Designing a minibinder for a CehA/McbA family metallohydrolase

The target is a CehA/McbA family metallohydrolase from Armatimonadota.

Target sequence: MSAKLISPYLTSGYEWLRGNLHTHTTRSDGSQDPEPTARMYADAGYGFLCISDHDTLTWPIAGPDGLVLIPGLEVAGGPHILAVNVERPIGKDQSRQAVIDEAVAAGGIAVLNHPNWGFDFNHFPQDQLEALRGHVGIEIYNGVVDALEGSALATDRWDQLLSRGLHAWGFAHDDLHDERLFARGWLMAQVTERTRDGVIEALRRGRFYASTGVDIRRITVRADTISIEAPRAQRIRFIGAWGRLLHEADDWEAGYRIGGREGAYVRIECLGRGGRCAWSQPIYIVREDDDQAEGGR

Starting minibinder: MSRKEVLERIESIIREVGRRYPDDPERIVRELRERLGELLEANRDVVKDLENRVYVKLEEGEIRIAVIDKDGYIVIFDVIRYR

Predicted structure:
Amino acid sequence: MSAKLISPYLTSGYEWLRGNLHTHTTRSDGSQDPEPTARMYADAGYGFLCISDHDTLTWPIAGPDGLVLIPGLEVAGGPHILAVNVERPIGKDQSRQAVIDEAVAAGGIAVLNHPNWGFDFNHFPQDQLEALRGHVGIEIYNGVVDALEGSALATDRWDQLLSRGLHAWGFAHDDLHDERLFARGWLMAQVTERTRDGVIEALRRGRFYASTGVDIRRITVRADTISIEAPRAQRIRFIGAWGRLLHEADDWEAGYRIGGREGAYVRIECLGRGGRCAWSQPIYIVREDDDQAEGGR
Amino acid sequence: MSRKEVLERIESIIREVGRRYPDDPERIVRELRERLGELLEANRDVVKDLENRVYVKLEEGEIRIAVIDKDGYIVIFDVIRYR
């Protein structure tokens, strides 16, 4: 039996671009107007931003040079869905699947938000997460949930999806409402062009990682080995199916050679000071079917 | 009281309690929960959707307060810093 590692990451010809897709303004329940908000992110070195107010499209926005602005919204009316790269509102009074379908038909992407939010840790029930199709991923970290109540992390939900063969990228976001809770979670995308299309392509293909304060310099796949460099990490963890810890190194760089314990994927957590983290996207393992031809052996 | 007046009163209570007990975070949390609970109960006809959606989280150096409506909108967010 042979296995092949399928990495979403580019090896060259890109830049890492920092961004946030989950942002509210005075157009819904945020405290700051859209243009000052865009300026705040640009001033902090962000390269892309989606202002995604509740149930309304905050677009167009006049923004600073060098910041890639992306239209979108957060659709309520049920478990929250982030619709990114859509230029028309999506109504909240329809099924979650219809919301996703509408975003995709408009040329956008959809993200399923903060599944462990709330006192019952069940904003997005797992059976719905597993049944929905067409979205690109889920929020695995949410800055508002971290500041308030519920579980800010949803890596448990993510590992369940991935272990059941459901592809999903992991997203970290501010979910900005108040500027005092700025820059808590973000994305780092490998872009080949600093444009809206370039950012959206990177996000669709999983060419990004989620971060709350750790930077990944490089993720490399060669043959059956995954290597990672995260210069300020204190610990690097390789995670497989059902959240299984495959390998752990107390170092800023590490490698892992697949050995059969992984299930369908490997993802990487880089742990830094103060509970800061970076999460790689899953690197999938494709194995040849060992009963491909019964007569063949 | 109207819904708007209740929300304004919540903001006023947060400021008052934070000013009154600047170095007693446990007292601040207790007073907020008590007074906000009483206010919401007395005005149930206009703020019933806010039941069990008032968050008062004690952290090192600060207390975060949020009121979130039934649709997930944050209608109040504030921070009290203490020593």

Every structure here, and every verdict on whether a change helps or hurts binding, is computed rather than measured.

The first candidate makes the replacement I65V in the binder. Its predicted grip on the target is about as tight as before. Position 65 lies on the binder's second strand, where neither isoleucine nor the smaller valine keeps up any contact with the target. The starting design remains the baseline, the best design so far and the one each new candidate is built on.

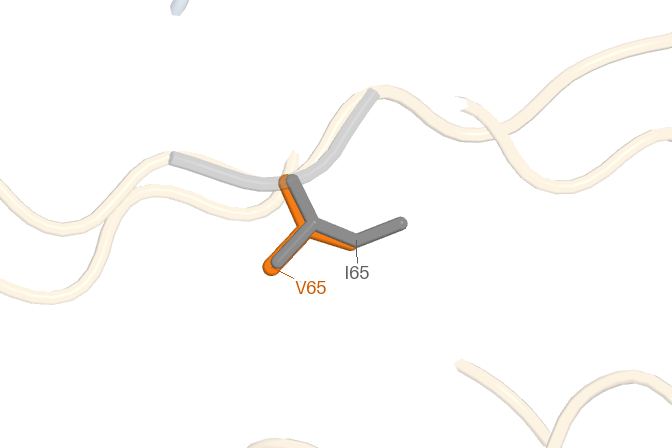
I65V, with the old side chain in gray and the new one in orange; target residues, blue in these close-ups, are too distant to appear here. Dashes in these pictures mark polar contacts in a single prediction; the discussion ignores those that don't recur across predictions.

Next comes K57L+F77K, which is predicted to perform far worse than the baseline. Beforehand, the binder's K57, on the first strand, hydrogen bonds to the backbone of target D146 and L148 and rests against L148. Its F77, on the third strand, lies against target D178 and L181. The variant cannot be placed reliably on the target, so its contacts are unknown. A leucine side chain cannot make lysine's hydrogen bonds, and lysine lacks phenylalanine's flat ring, so either replacement could be responsible.

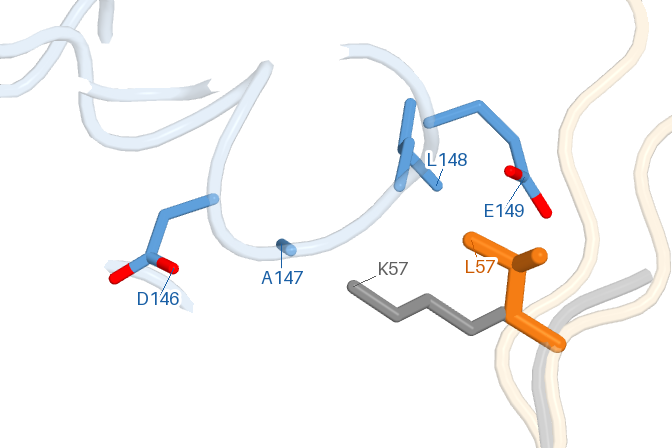
K57L beside target D146, A147, L148 and E149, with the variant overlaid on the baseline's pose.

For Y73I+F77Y, the binding prediction is a loss. The binder's loop residue Y73 sits against target D29 and H54 and hydrogen bonds to target D55. Isoleucine keeps the packing but has no hydroxyl for that bond. At binder position 77, tyrosine still meets target D178 but loses L181. Each replacement gives something up, and their costs cannot be separated.

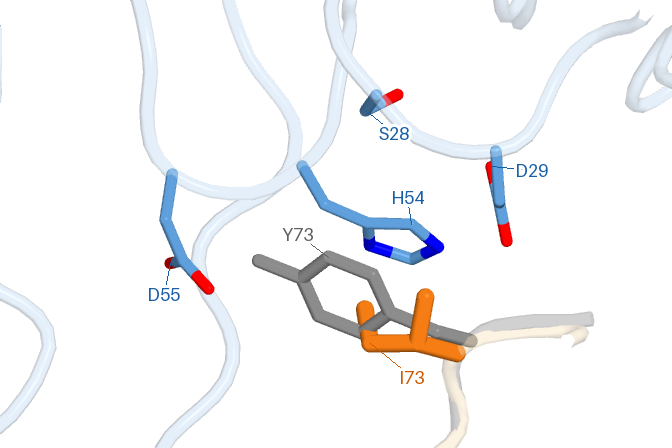
Y73I with target S28, D29, H54 and D55.

Y55V+A66G yields a binder that is expected to grip the target more firmly than the baseline. On the binder's first strand, Y55 touches target F119 and E149, whereas the smaller valine touches L148 and E149. On the second strand, A66 presses on target L148, which glycine only grazes. The binder's I74 also gains a contact with target V144. Trimming these side chains may let the binder settle better around L148, though neither replacement can take the credit alone. Both carry forward into the new baseline.

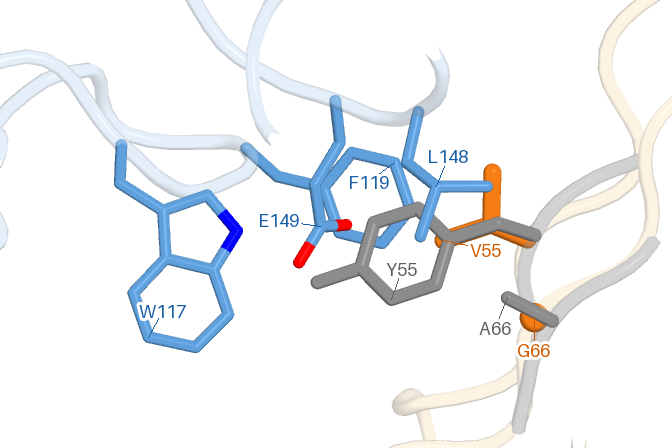
Y55V+A66G with target W117, F119, L148 and E149.

With I68L, the modelled grip is looser than before. The binder's I68, on the second strand, leans on target W117, and so does leucine, so the contacts do not explain the loss. One possibility is that isoleucine, which branches close to the backbone and generally favors strands, has the better shape for this spot.

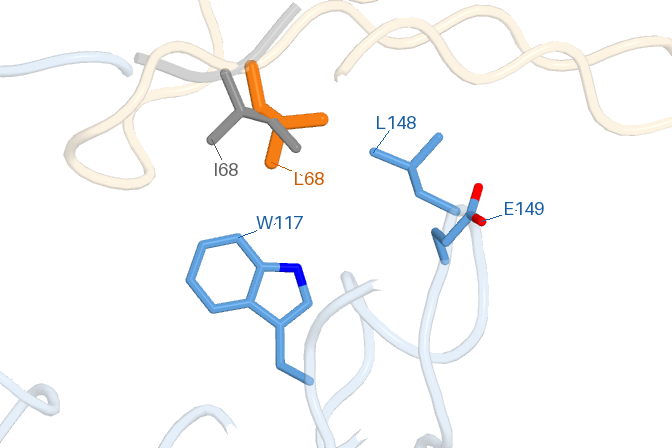
I68L with target W117, L148 and E149.

The K48E candidate is predicted to perform on par with the baseline. This binder loop position has no lasting contact with the target as either lysine or glutamate, which probably explains why reversing its charge matters so little. The contact between binder I74 and target V144 drops out at no evident cost. The baseline keeps K48.

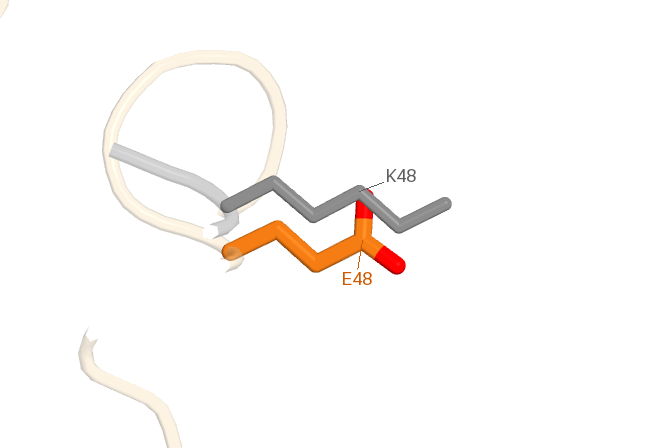
K48E, with no target residue near enough to be shown.

The computed verdict on V55N+Y73S is a large loss. Asparagine at binder position 55 still meets target L148 and E149, but it puts a polar amide against the greasy leucine. Serine at 73 only brushes target D29 and H54 and loses the hydrogen bond to target D55. The salt bridge from binder D71 to target K92 also disappears. A loosened loop is a plausible cause, although the asparagine may contribute.

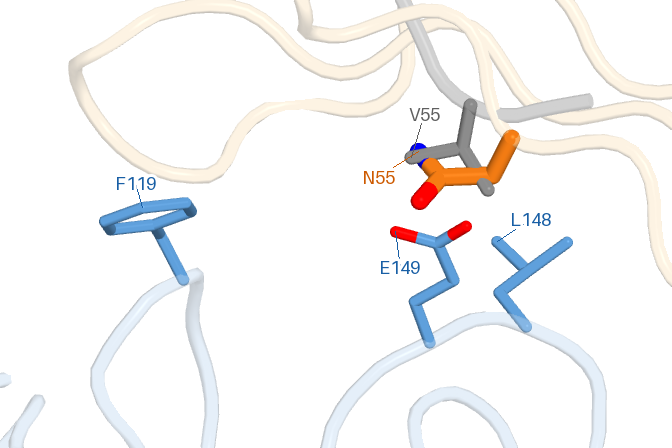
V55N with target F119, L148 and E149.

R64N yields a binder predicted to hold the target more firmly than the baseline. The binder's R64, on the second strand, lies against target A147 and hydrogen bonds to its backbone, but it also brings a positive charge close to target R184. Asparagine gives up the packing, keeps the hydrogen bond and carries no charge. The gain likely comes from relieving the repulsion while preserving the bond. R64N joins Y55V and A66G in the baseline.

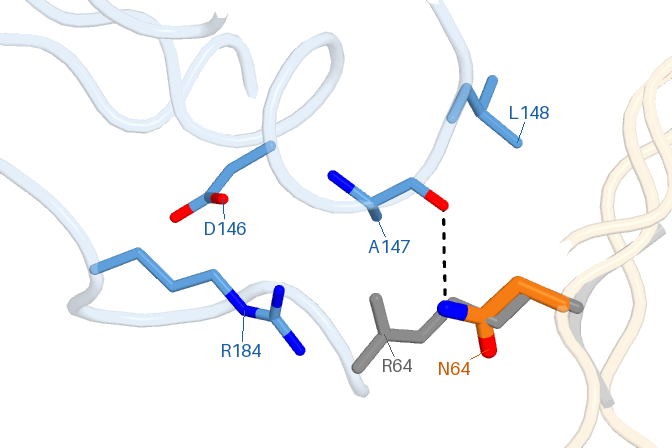
R64N with target D146, A147, L148 and R184.

The N52D candidate's expected grip is neither clearly tighter nor looser than before. Asparagine in this binder loop only skims target F119, and the similarly shaped aspartate does the same. The position seems too peripheral for the added charge to matter, and the replacement is not kept.

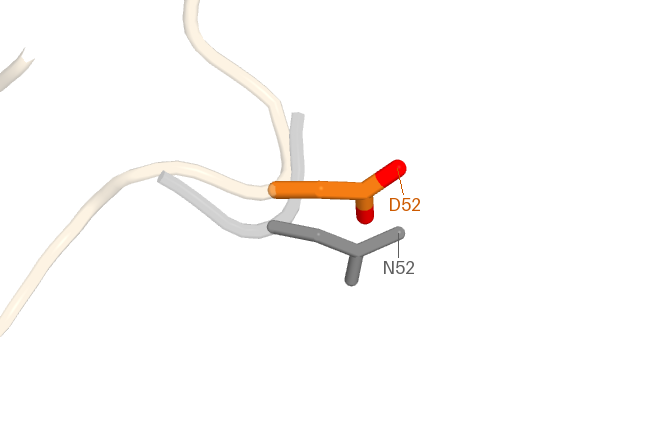
N52D, with no target residue close enough to draw.

Against the target, G66N is predicted to perform far worse than the baseline. Where the binder's glycine hardly reaches target L148, asparagine packs against it, and binder F77 picks up target A147. But binder K57 no longer rests on L148, N64 loses its hydrogen bond to the A147 backbone, and I74 parts from target V144. The larger side chain appears to take up room that L148 needs and to disturb the surrounding fit. A new contact can cost more than it brings.

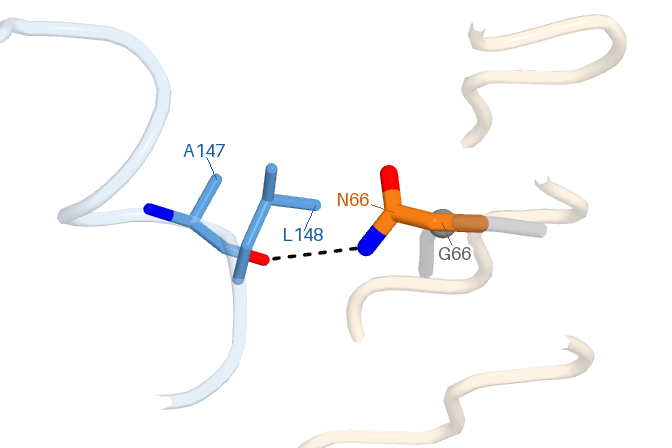
G66N with target A147 and L148.

The binding prediction for V55R+I74F is a large loss. In the current baseline, binder V55 touches target F119, L148 and E149. The binder's loop residue I74 contacts target V144 and H177, while its backbone hydrogen bonds to target D29. No dependable bound arrangement emerges for the variant, so there are no new contacts to compare. Both replacements add bulk and one adds charge, making a poor fit plausible at either site.

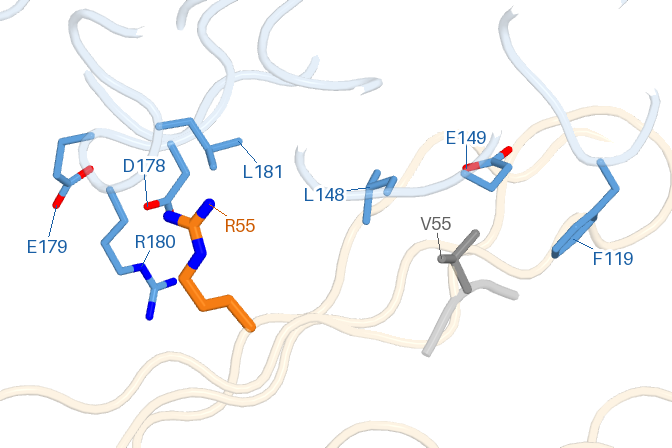
V55R overlaid on the baseline's pose, with target F119, L148, E149, D178, E179, R180 and L181.

E59K+F77R yields a binder that, as modelled, grips much less firmly than the baseline. The binder's E59, on the first strand, only grazes target D146 and A147. Lysine forms a salt bridge with D146 but also sits near the target's positive R184. Binder F77, which now lies against target L148, D178 and L181, keeps only L181 on becoming arginine. Binder N64 also trades its hydrogen bond to target A147 for simple packing. The lost ring, the lost bond and the repulsion may all weigh against the new salt bridge.

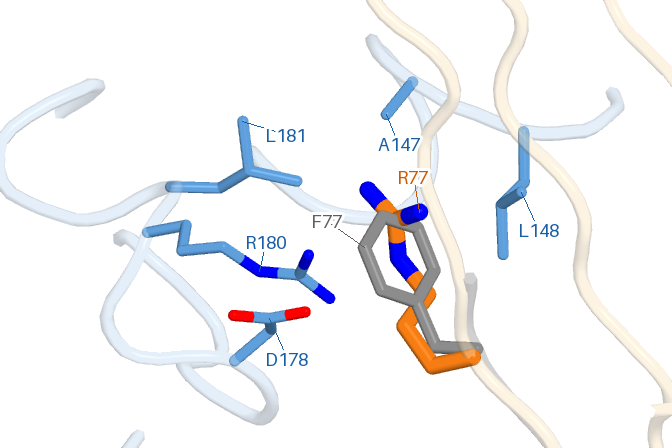
F77R with target A147, L148, D178, R180 and L181.

With R53E+Y73T, the predicted grip is far looser than before. The binder's loop residue R53 has only a glancing contact with target W117 and E149, and glutamate has no stable one. Threonine at binder position 73 keeps target D29 but loses both the packing on H54 and the hydrogen bond to D55. The tyrosine had more to lose, so its removal is the likelier cause, though this pair cannot prove it.

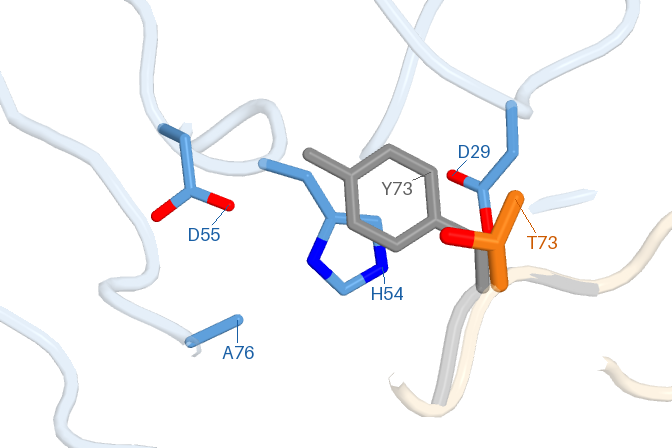
Y73T with target D29, H54, D55 and A76.

On its own, Y73E is expected to perform far worse than the baseline. Glutamate still reaches target D29 and H54, but it loses the hydrogen bond to target D55 and sets a negative charge beside both aspartates. The salt bridge from binder D71 to target K92 goes too, as does the hydrogen bond from binder K57 to the target's L148 backbone. Changing position 73 alone is therefore enough to do damage, probably because this acidic patch suits a neutral hydrogen bond donor and repels another acid.

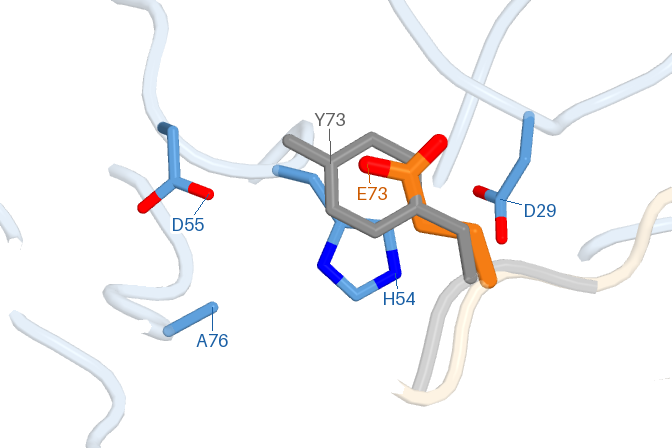
Y73E with target D29, H54, D55 and A76.

For F77L, the computed result is a large loss of binding. Phenylalanine spans target L148, D178 and L181, while leucine merely brushes target R180. Other contacts shift as well. Binder E62 gains a salt bridge with target R184 and binder I68 reaches target L148 and E149, but binder V55 leaves E149 and the bridge from binder D71 to target K92 breaks. Being hydrophobic is apparently not enough at position 77, where the ring's size and shape seem to matter.

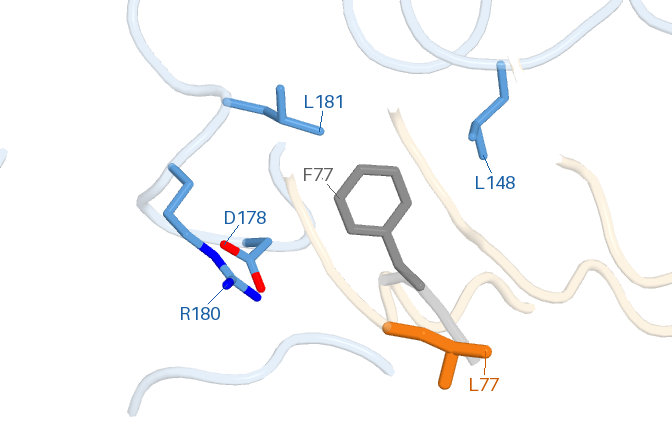
F77L with target L148, D178, R180 and L181.

The best design overall is Y55V+R64N+A66G. It is predicted to bind far better than the starting minibinder, and its interface is modelled with confidence.

Final sequence: MSRKEVLERIESIIREVGRRYPDDPERIVRELRERLGELLEANRDVVKDLENRVVVKLEEGEINIGVIDKDGYIVIFDVIRYR

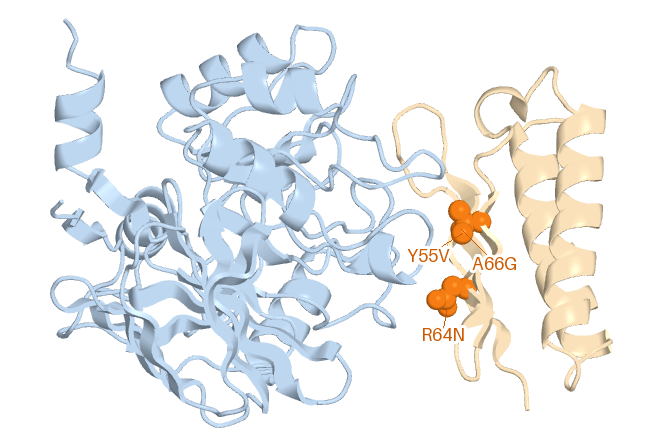
The final complex, with the target in pale blue, the binder in pale orange and the side chains that differ from the start as orange spheres.

The predictions favor a binder that fits around the target's L148 without crowding it. That means a compact valine at binder position 55 together with glycine at 66. Nearby, binder K57 hydrogen bonds to the backbone of target D146 and L148, and a neutral asparagine at 64 bonds to the backbone of target A147 without repelling R184. Isoleucine is preferred over leucine at binder position 68, against target W117.

They also favor keeping the binder's aromatic anchors: tyrosine at 73 for target D29, H54 and D55, and phenylalanine at 77 for target L148, D178 and L181. The best design retains I74 against target V144 and H177, along with salt bridges from binder D71 and D78 to target K92 and R180, though none of those binder residues is tested alone.

The changes to avoid, by these predictions, are a side chain as large as asparagine at binder position 66, an acid at 73 and loss of the ring at 77. Paired replacements also cast doubt on smaller residues at 73, polar or charged ones at 55, and leucine at 57. Positive charge near target R184 looks unhelpful, while the replacements tried at binder positions 48, 52 and 65, which have little or no contact with the target, make no clear difference.